Q: The target is thiamin-phosphate pyrophosphorylase from Gammaproteobacteria: MYQPDFPSVPFRLGLYPVVDSVTWIERLLAAGVRTLQLRIKDKRDSEVEEHVVAAIALGRKYHARLFINDYWRLAIKHQAYGVHLGQEDLETTDLSAIRNAGLRLGVSTHDDMEN

The starting antibody Fv, with its heavy (HC) and light (LC) chains each numbered sequentially, is: VH: EVQLVQSGAEVKKPGASVKVSCKASGYTFTLFIMYWVRQAPGQGLEWIGEILPISGRTNFNEKFKSRATLTVDTSTSTAYLELSSLRSEDTAVYYCAREGPSDYWGQGTLVTVSS VL: DIQMTQSPSSLSASVGDRVTITCKASQNIGRYLAWFQQKPGKAPKGLIYSADKLASGVPSRFSGSGSGTDFTLTISSLQPEDFATYYCQQFQSNVDTFGQGTKVEIK

In silico complex, binder last:
Amino acid sequence: MYQPDFPSVPFRLGLYPVVDSVTWIERLLAAGVRTLQLRIKDKRDSEVEEHVVAAIALGRKYHARLFINDYWRLAIKHQAYGVHLGQEDLETTDLSAIRNAGLRLGVSTHDDMEN
Amino acid sequence: EVQLVQSGAEVKKPGASVKVSCKASGYTFTLFIMYWVRQAPGQGLEWIGEILPISGRTNFNEKFKSRATLTVDTSTSTAYLELSSLRSEDTAVYYCAREGPSDYWGQGTLVTVSS
Amino acid sequence: DIQMTQSPSSLSASVGDRVTITCKASQNIGRYLAWFQQKPGKAPKGLIYSADKLASGVPSRFSGSGSGTDFTLTISSLQPEDFATYYCQQFQSNVDTFGQGTKVEIK
Repeated sequence: MYQPDFPSVPFRLGLYPVVDSVTWIERLLAAGVRTLQLRIKDKRDSEVEEHVVAAIALGRKYHARLFINDYWRLAIKHQAYGVHLGQEDLETTDLSAIRNAGLRLGVSTHDDMEN
Repeated sequence: EVQLVQSGAEVKKPGASVKVSCKASGYTFTLFIMYWVRQAPGQGLEWIGEILPISGRTNFNEKFKSRATLTVDTSTSTAYLELSSLRSEDTAVYYCAREGPSDYWGQGTLVTVSS
Repeated sequence: DIQMTQSPSSLSASVGDRVTITCKASQNIGRYLAWFQQKPGKAPKGLIYSADKLASGVPSRFSGSGSGTDFTLTISSLQPEDFATYYCQQFQSNVDTFGQGTKVEIK
């Protein structure tokens, strides 16, 4: 677990929505949700970049803890609140780059229901 | 490149309405908030309101809420500001701007309200 | 409404000077503050977002700082193209507001 070297999350994380579109990000934020994740599967960085940028902007506007799933290069580039990774993603991710950029890191474990 | 191109200058009489258009290009129109700002001659910037094209959700400066209408046409990537019951103090340059990590602004539309 | 107050309203400076403009919010806005530059007859241009993040293509002589209620825009060495009016904007709430502007003029 890489918690010691990352910025702390100021509030305890519970279960939070995971959605795959900017439309749902906006709907949840407008309804008062303030911790959520954008999870777009099986796309190249170039195909999702605009959606990531748009989601980050909405999350910032609503003061939300918005995590970007998997796309850590885009999360760094566009200064997301944080990035979420599965256990298997840790081996192919530059965790030092994420830490050096000051992003929060959420990691799924084998036996948790945090996803 | 992101471009916001606004409709041309308008001259209106008190009590009329004006509809200013803002045609967007160079990005996915539906994903980003478009906001409107005006600037009276020799004065500062005044935020009017905003619309998110993907949902149609709007927020307004209370000063304008009863007279301003924000709409979008996603098929032409165009945002519209309509301001009704015009008065001489509504004489200003009206700007559209796309909200994001880097804001982009239209060239402005001069609206002159005079007898 | 969150009121934004800029200081000074105007200033005169020479090329090469260090210029500091302040912006004060009527309530805590965290880091949700942007700075814009506007030249006569032109649309505003974004300089700084989230209090201290430089927008793409903005020269490094521009910097922003602050959080909460007190914010600063600094130009470390004023250039001829920097003579303009500067605005702060809060976007903490659903209703954005601008400061009244600070005009930077040639001395």

A: All structures and binding effects here are computed rather than measured, and may be mistaken.

Q: What's the likely effect of HC L31P with HC R57K?

A: Likely a large loss in binding. In the template, HC Leu31 rests against target Val22, Glu50 and His51, while HC Arg57 forms a salt bridge with target Glu26 and touches Ala30. Proline restricts the backbone and lysine has less reach, but with no reliable pose, the cause is unclear.

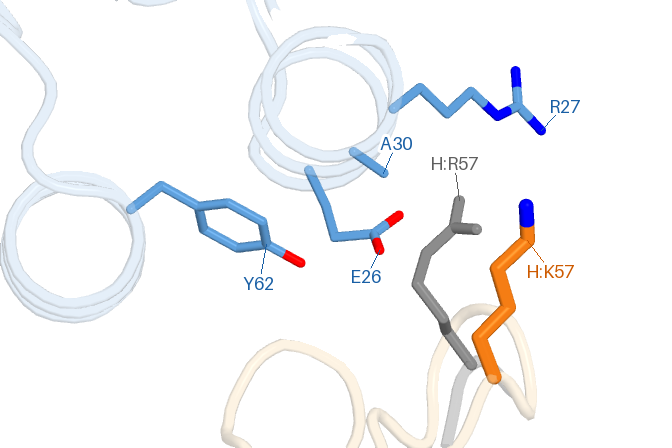
HC R57K overlaid on the template pose near target Glu26 and Ala30, with the old side chain gray, the new orange and target residues blue. These views use one predicted model apiece and draw its polar contacts as dashes; only those that persist from model to model count as bonds in the text.

Q: How does the mutant with HC F32N and LC F91W bind compared with the template?

A: Far more weakly, by prediction, and its placement is uncertain. HC Phe32 covers target Glu50, Val53 and Ala54, a partly nonpolar helix surface that asparagine may suit poorly. LC Phe91 only grazes the target, and tryptophan's effect there cannot be separated.

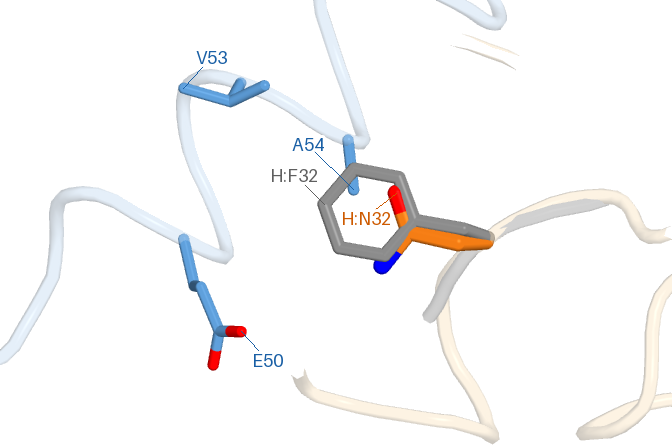
HC F32N overlaid on the template pose near target Glu50, Val53 and Ala54.

Q: Do HC T28H and LC Y32L improve affinity?

A: No, predicted affinity drops sharply. HC Thr28 hydrogen-bonds to target Glu50 through backbone and side chain, and LC Tyr32 lies against target Arg60 and His63. Leucine lacks the aromatic face that could suit those neighbors, though no dependable pose shows what changes.

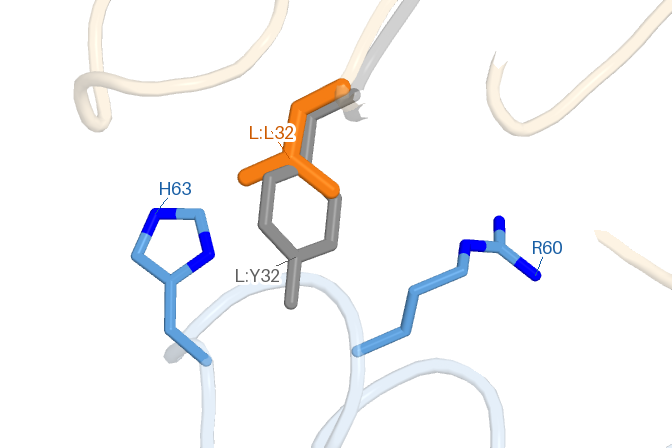
LC Y32L overlaid on the template pose near target Arg60 and His63.

Q: Which binds more strongly, the template or HC G100R with LC K53R?

A: The template, by a wide predicted margin. HC Gly100 brushes target Ala57, and LC Lys53 meets target Gln79. Arginine in place of glycine may crowd the helix, but the mutant's position is unresolved.

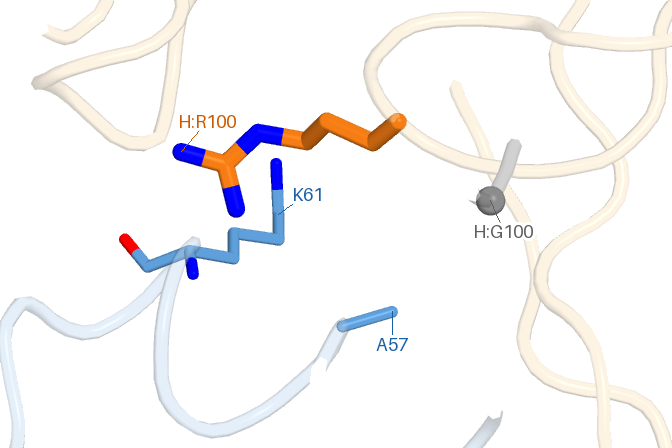
HC G100R overlaid on the template pose near target Ala57 and Lys61.

Q: Would binding be better or worse after HC L31S and LC D96Y?

A: Much worse, the prediction suggests, with no trustworthy pose. Serine offers little to replace HC Leu31's contact with target Val22, Glu50 and His51. LC Asp96 hardly reaches target Lys61, and tyrosine's contribution is unknown.

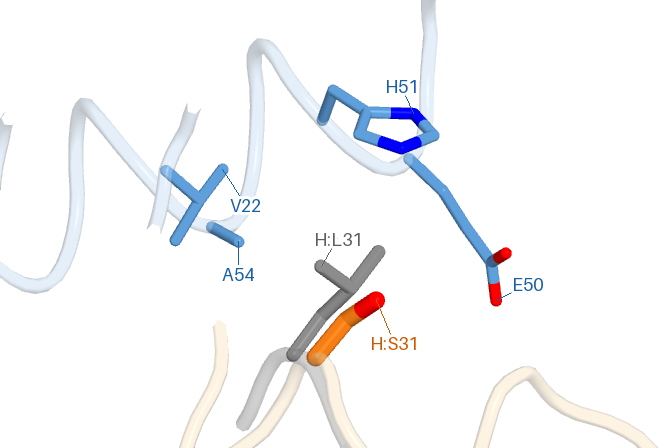
HC L31S overlaid on the template pose near target Val22, Glu50 and His51.

Q: What should we expect from HC F32V with HC S55Y?

A: Likely a steep loss in binding. Valine is nonpolar but may be too short to span target Glu50, Val53 and Ala54 as HC Phe32 does. Tyrosine also adds bulk where HC Ser55 skims target Glu26. Without a settled pose, either could be responsible.

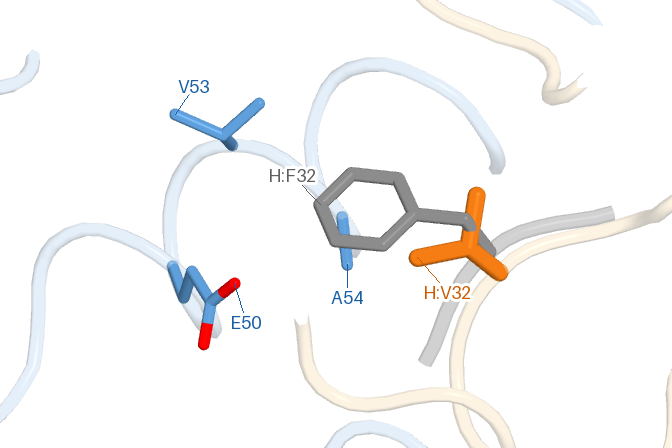
HC F32V overlaid on the template pose near target Glu50, Val53 and Ala54.

Q: Describe how HC L31F with LC D96R compares with the template.

A: It is predicted to bind far more weakly, in no clear orientation. A rigid ring may not fit HC Leu31's place against the target helices, and LC Arg96 could bring positive charge near target Lys61.

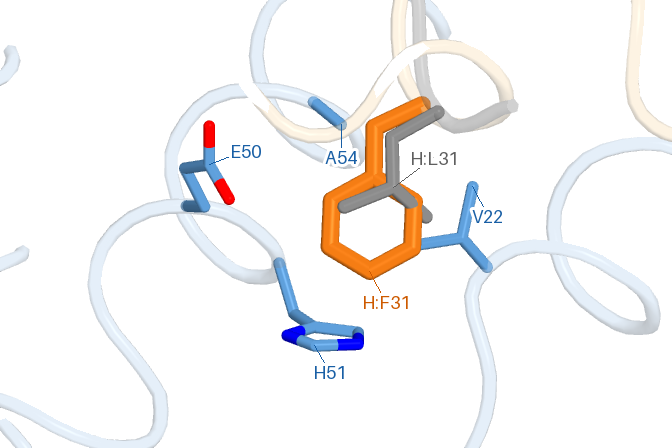
HC L31F overlaid on the template pose near target Val22, Glu50 and His51.

Q: Is affinity improved by HC F32Y and LC Y32F?

A: No, computed affinity falls greatly. One mutation adds a hydroxyl near target Val53 and Ala54, and the other removes one near target Arg60 and His63. Both rings remain, and no reliable pose explains so large an effect.

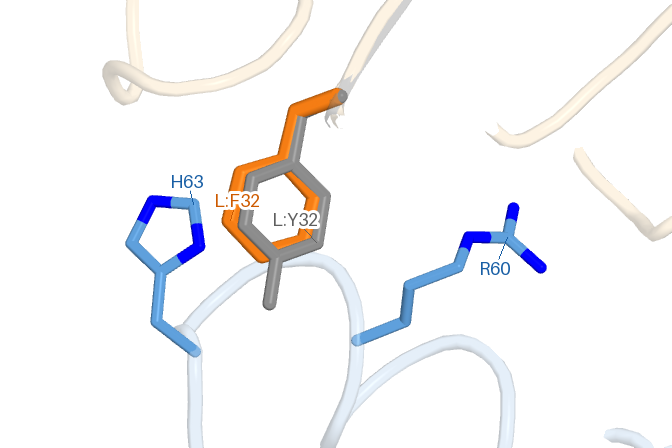
LC Y32F overlaid on the template pose near target Arg60 and His63.

Q: Rank HC S55N with HC R57H against the template.

A: The template is predicted to be much stronger. Histidine is shorter than HC Arg57 and mostly neutral, so it probably cannot keep the salt bridge to target Glu26. The pose is uncertain, however, and nearby HC Asn55 may contribute.

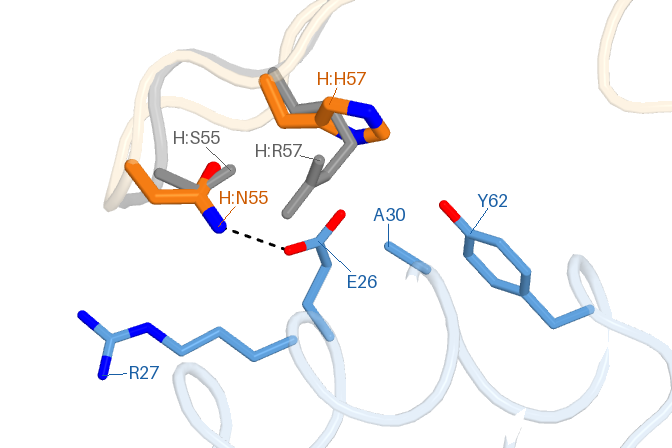
HC R57H and HC S55N with target Glu26, Arg27, Ala30 and Tyr62.

Q: Does binding get better or worse with HC L31F and LC Y32K?

A: Far worse in the model, with no credible placement. Phenylalanine again replaces the leucine beside target Val22, while lysine trades LC Tyr32's ring for a positive charge that target Arg60 could repel.

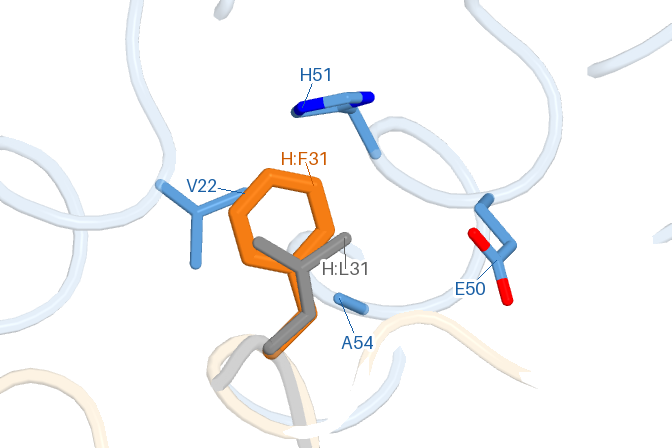
HC L31F overlaid on the template pose near target Val22, Glu50 and His51.

Q: What's the likely effect of LC D96W?

A: Likely no real change. Tryptophan settles against target Lys61, which the aspartate scarcely touched, but LC Gln92 loses its packing against target His63. The two may cancel, and the template stays as it is.

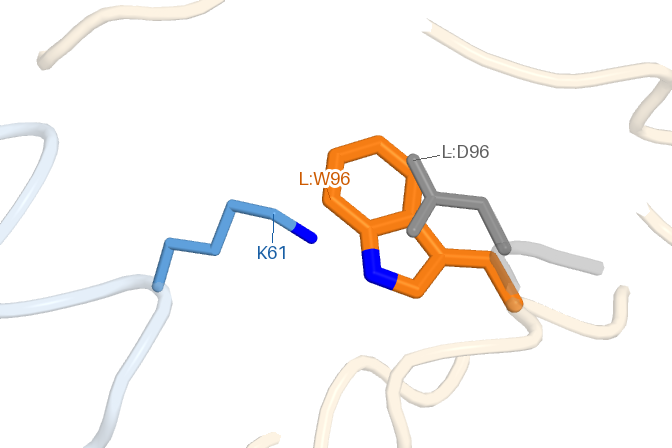
LC D96W beside target Lys61.

Q: How does LC Q92Y with LC N94D compare with the template?

A: It is predicted to bind more tightly and becomes the template. LC Tyr92 keeps glutamine's backbone hydrogen bond and packing with target His63, perhaps with a better-fitting ring. LC Asn94 grazed target Lys61 and Tyr62, while aspartate makes no lasting contact. These contacts don't settle which mutation helps.

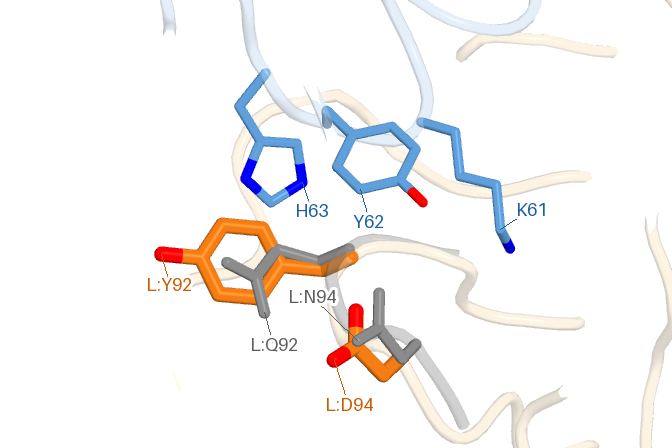
LC Q92Y and LC N94D with target Lys61, Tyr62 and His63.

Q: Can you tell me whether HC P101L improves affinity?

A: Yes, predicted affinity improves, and the mutation is kept. Proline contacts only target Val53, whereas leucine also reaches Ile56, Ala57, Arg60 and His78. Its branched side chain seems to fill a largely nonpolar patch between target helices.

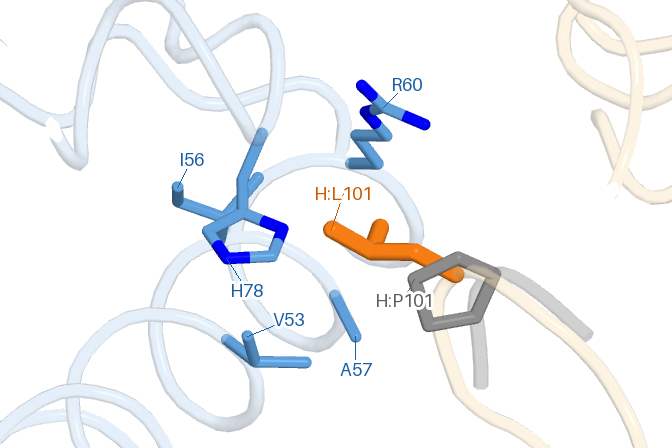
HC P101L among target Val53, Ile56, Ala57, Arg60 and His78.

Q: Which is stronger, the template or HC L52V with HC E99F?

A: The mutant appears stronger in the model, and both mutations carry forward. HC Glu99 only brushed target Lys61, while phenylalanine lies against both Ala57 and Lys61. HC Val52 retains the contact with target Glu26, though HC Ile54 loses target Thr23 and HC Arg57 loses Ala30. The ring plausibly drives the gain, but it is not isolated.

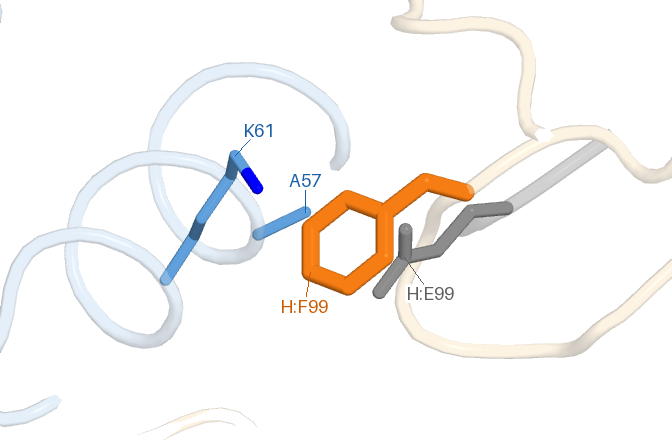
HC E99F beside target Ala57 and Lys61.

Q: Would binding be better or worse after HC G100A and LC K53R?

A: Neither; it is predicted to be similar, so the template stands. HC Ala100 skims target Ala57 as glycine does. LC Arg53 hydrogen-bonds to and rests against target Gln79, which lysine now only grazes. The Thr23 and Ala30 contacts return, and LC Ser50 hydrogen-bonds to target Arg60. These additions leave the flat outcome unexplained.

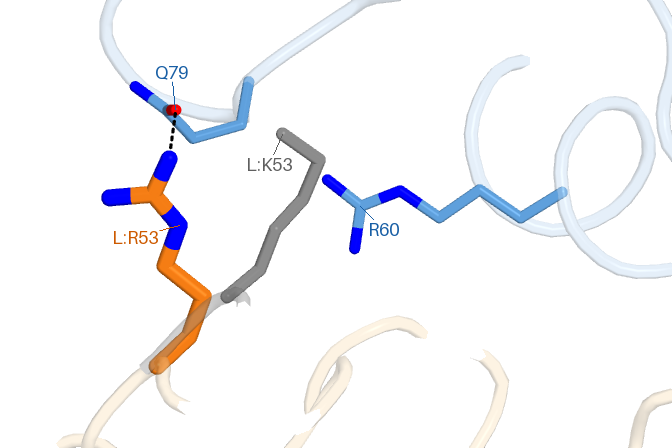
LC K53R near target Arg60 and Gln79.

Q: What is HC Y27N with HC F99Q likely to do?

A: Likely a large loss in binding, with no dependable pose. Glutamine removes the ring against target Ala57 and Lys61. HC Tyr27 hardly contacts target Glu50, but might support its own loop, so either mutation could matter.

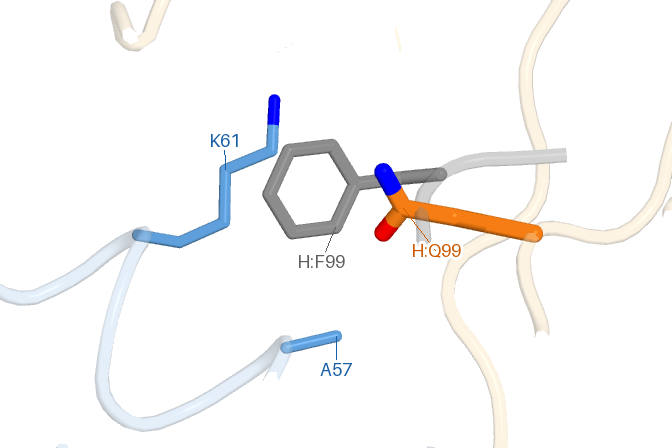
HC F99Q overlaid on the template pose near target Ala57 and Lys61.

Q: Describe how HC T28H with HC R57K binds relative to the template.

A: More weakly, by prediction. HC His28 preserves threonine's hydrogen bonds to target Glu50 and adds packing. HC Lys57, however, loses arginine's salt bridge to target Glu26 and hydrogen bond to Tyr62. That probably outweighs a new hydrogen bond from LC Lys53 to target Gln79, suggesting that charge alone cannot replace arginine.

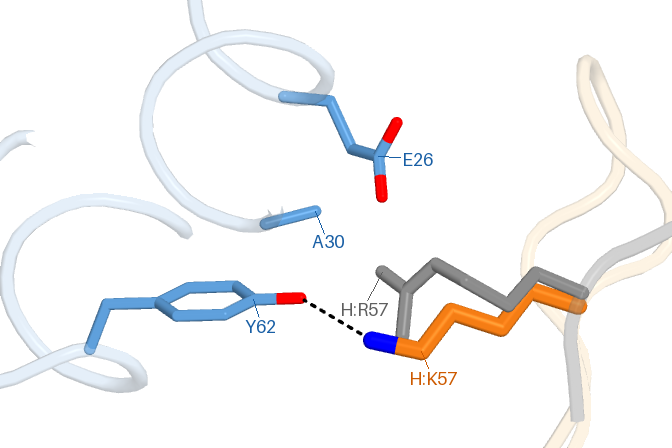
HC R57K near target Glu26, Ala30 and Tyr62.

Q: Do LC K53R and LC D96W improve affinity?

A: Yes, predicted affinity rises, and both are kept. LC Arg53 turns a glancing contact with target Gln79 into a hydrogen bond and packing. LC Trp96 meets target Lys61, where aspartate has no stable contact, and HC Arg57 regains target Ala30. Each mutation appears earlier in a neutral mutant, so the benefit may depend on their pairing or background.

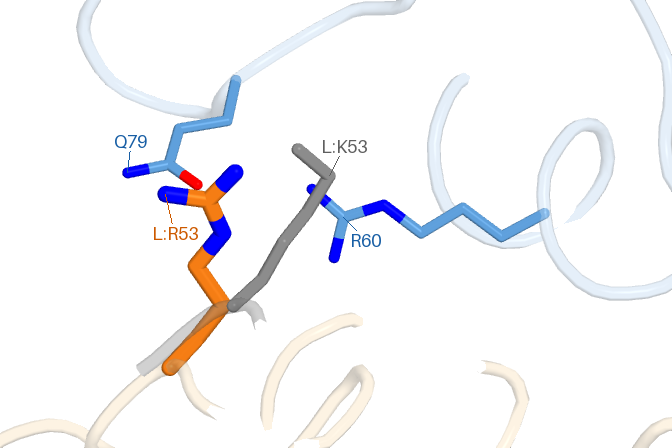
LC K53R near target Arg60 and Gln79.

Q: Which design is best overall?

A: This last mutant, predicted to bind far better than the start, with a confidently modelled interface. It carries HC L52V, E99F and P101L, and LC K53R, Q92Y, N94D and D96W: VH: EVQLVQSGAEVKKPGASVKVSCKASGYTFTLFIMYWVRQAPGQGLEWIGEIVPISGRTNFNEKFKSRATLTVDTSTSTAYLELSSLRSEDTAVYYCARFGLSDYWGQGTLVTVSS VL: DIQMTQSPSSLSASVGDRVTITCKASQNIGRYLAWFQQKPGKAPKGLIYSADRLASGVPSRFSGSGSGTDFTLTISSLQPEDFATYYCQQFYSDVWTFGQGTKVEIK

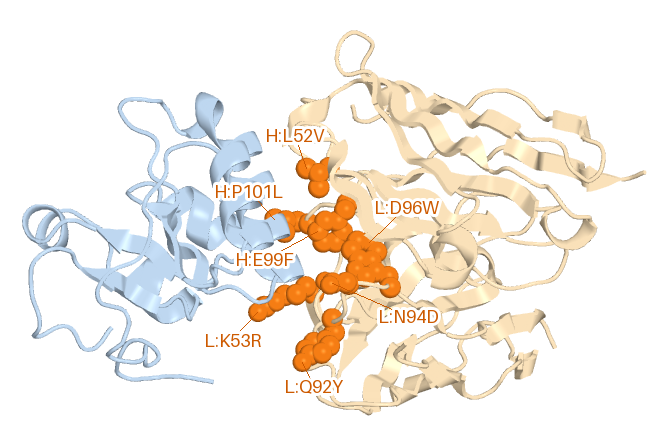
The final complex, with the target pale blue, the binder pale orange and changed side chains as orange spheres.

Q: What does this target want from a binder?

A: The predictions favor nonpolar coverage of its helices, with leucine at HC 31 against target Val22 and His51, phenylalanine at HC 32 against Val53 and Ala54, and leucine at HC 101 reaching Ile56 and His78. Rings at HC 99 and LC 96 flank target Lys61, which also forms a salt bridge with HC Glu50. LC Tyr32 meets target Arg60 and His63, and LC Tyr92 meets His63.

Among polar contacts, they favor arginine at HC 57 for target Glu26, arginine at LC 53 for Gln79, and hydrogen bonding from HC 28 to Glu50.

They argue against replacing HC Leu31, HC Phe32, HC Arg57 or LC Tyr32, and against a bulky residue at HC 100, though all those warnings come from paired mutations. The clearest single lesson is HC P101L, which extends a nonpolar side chain into an underfilled patch.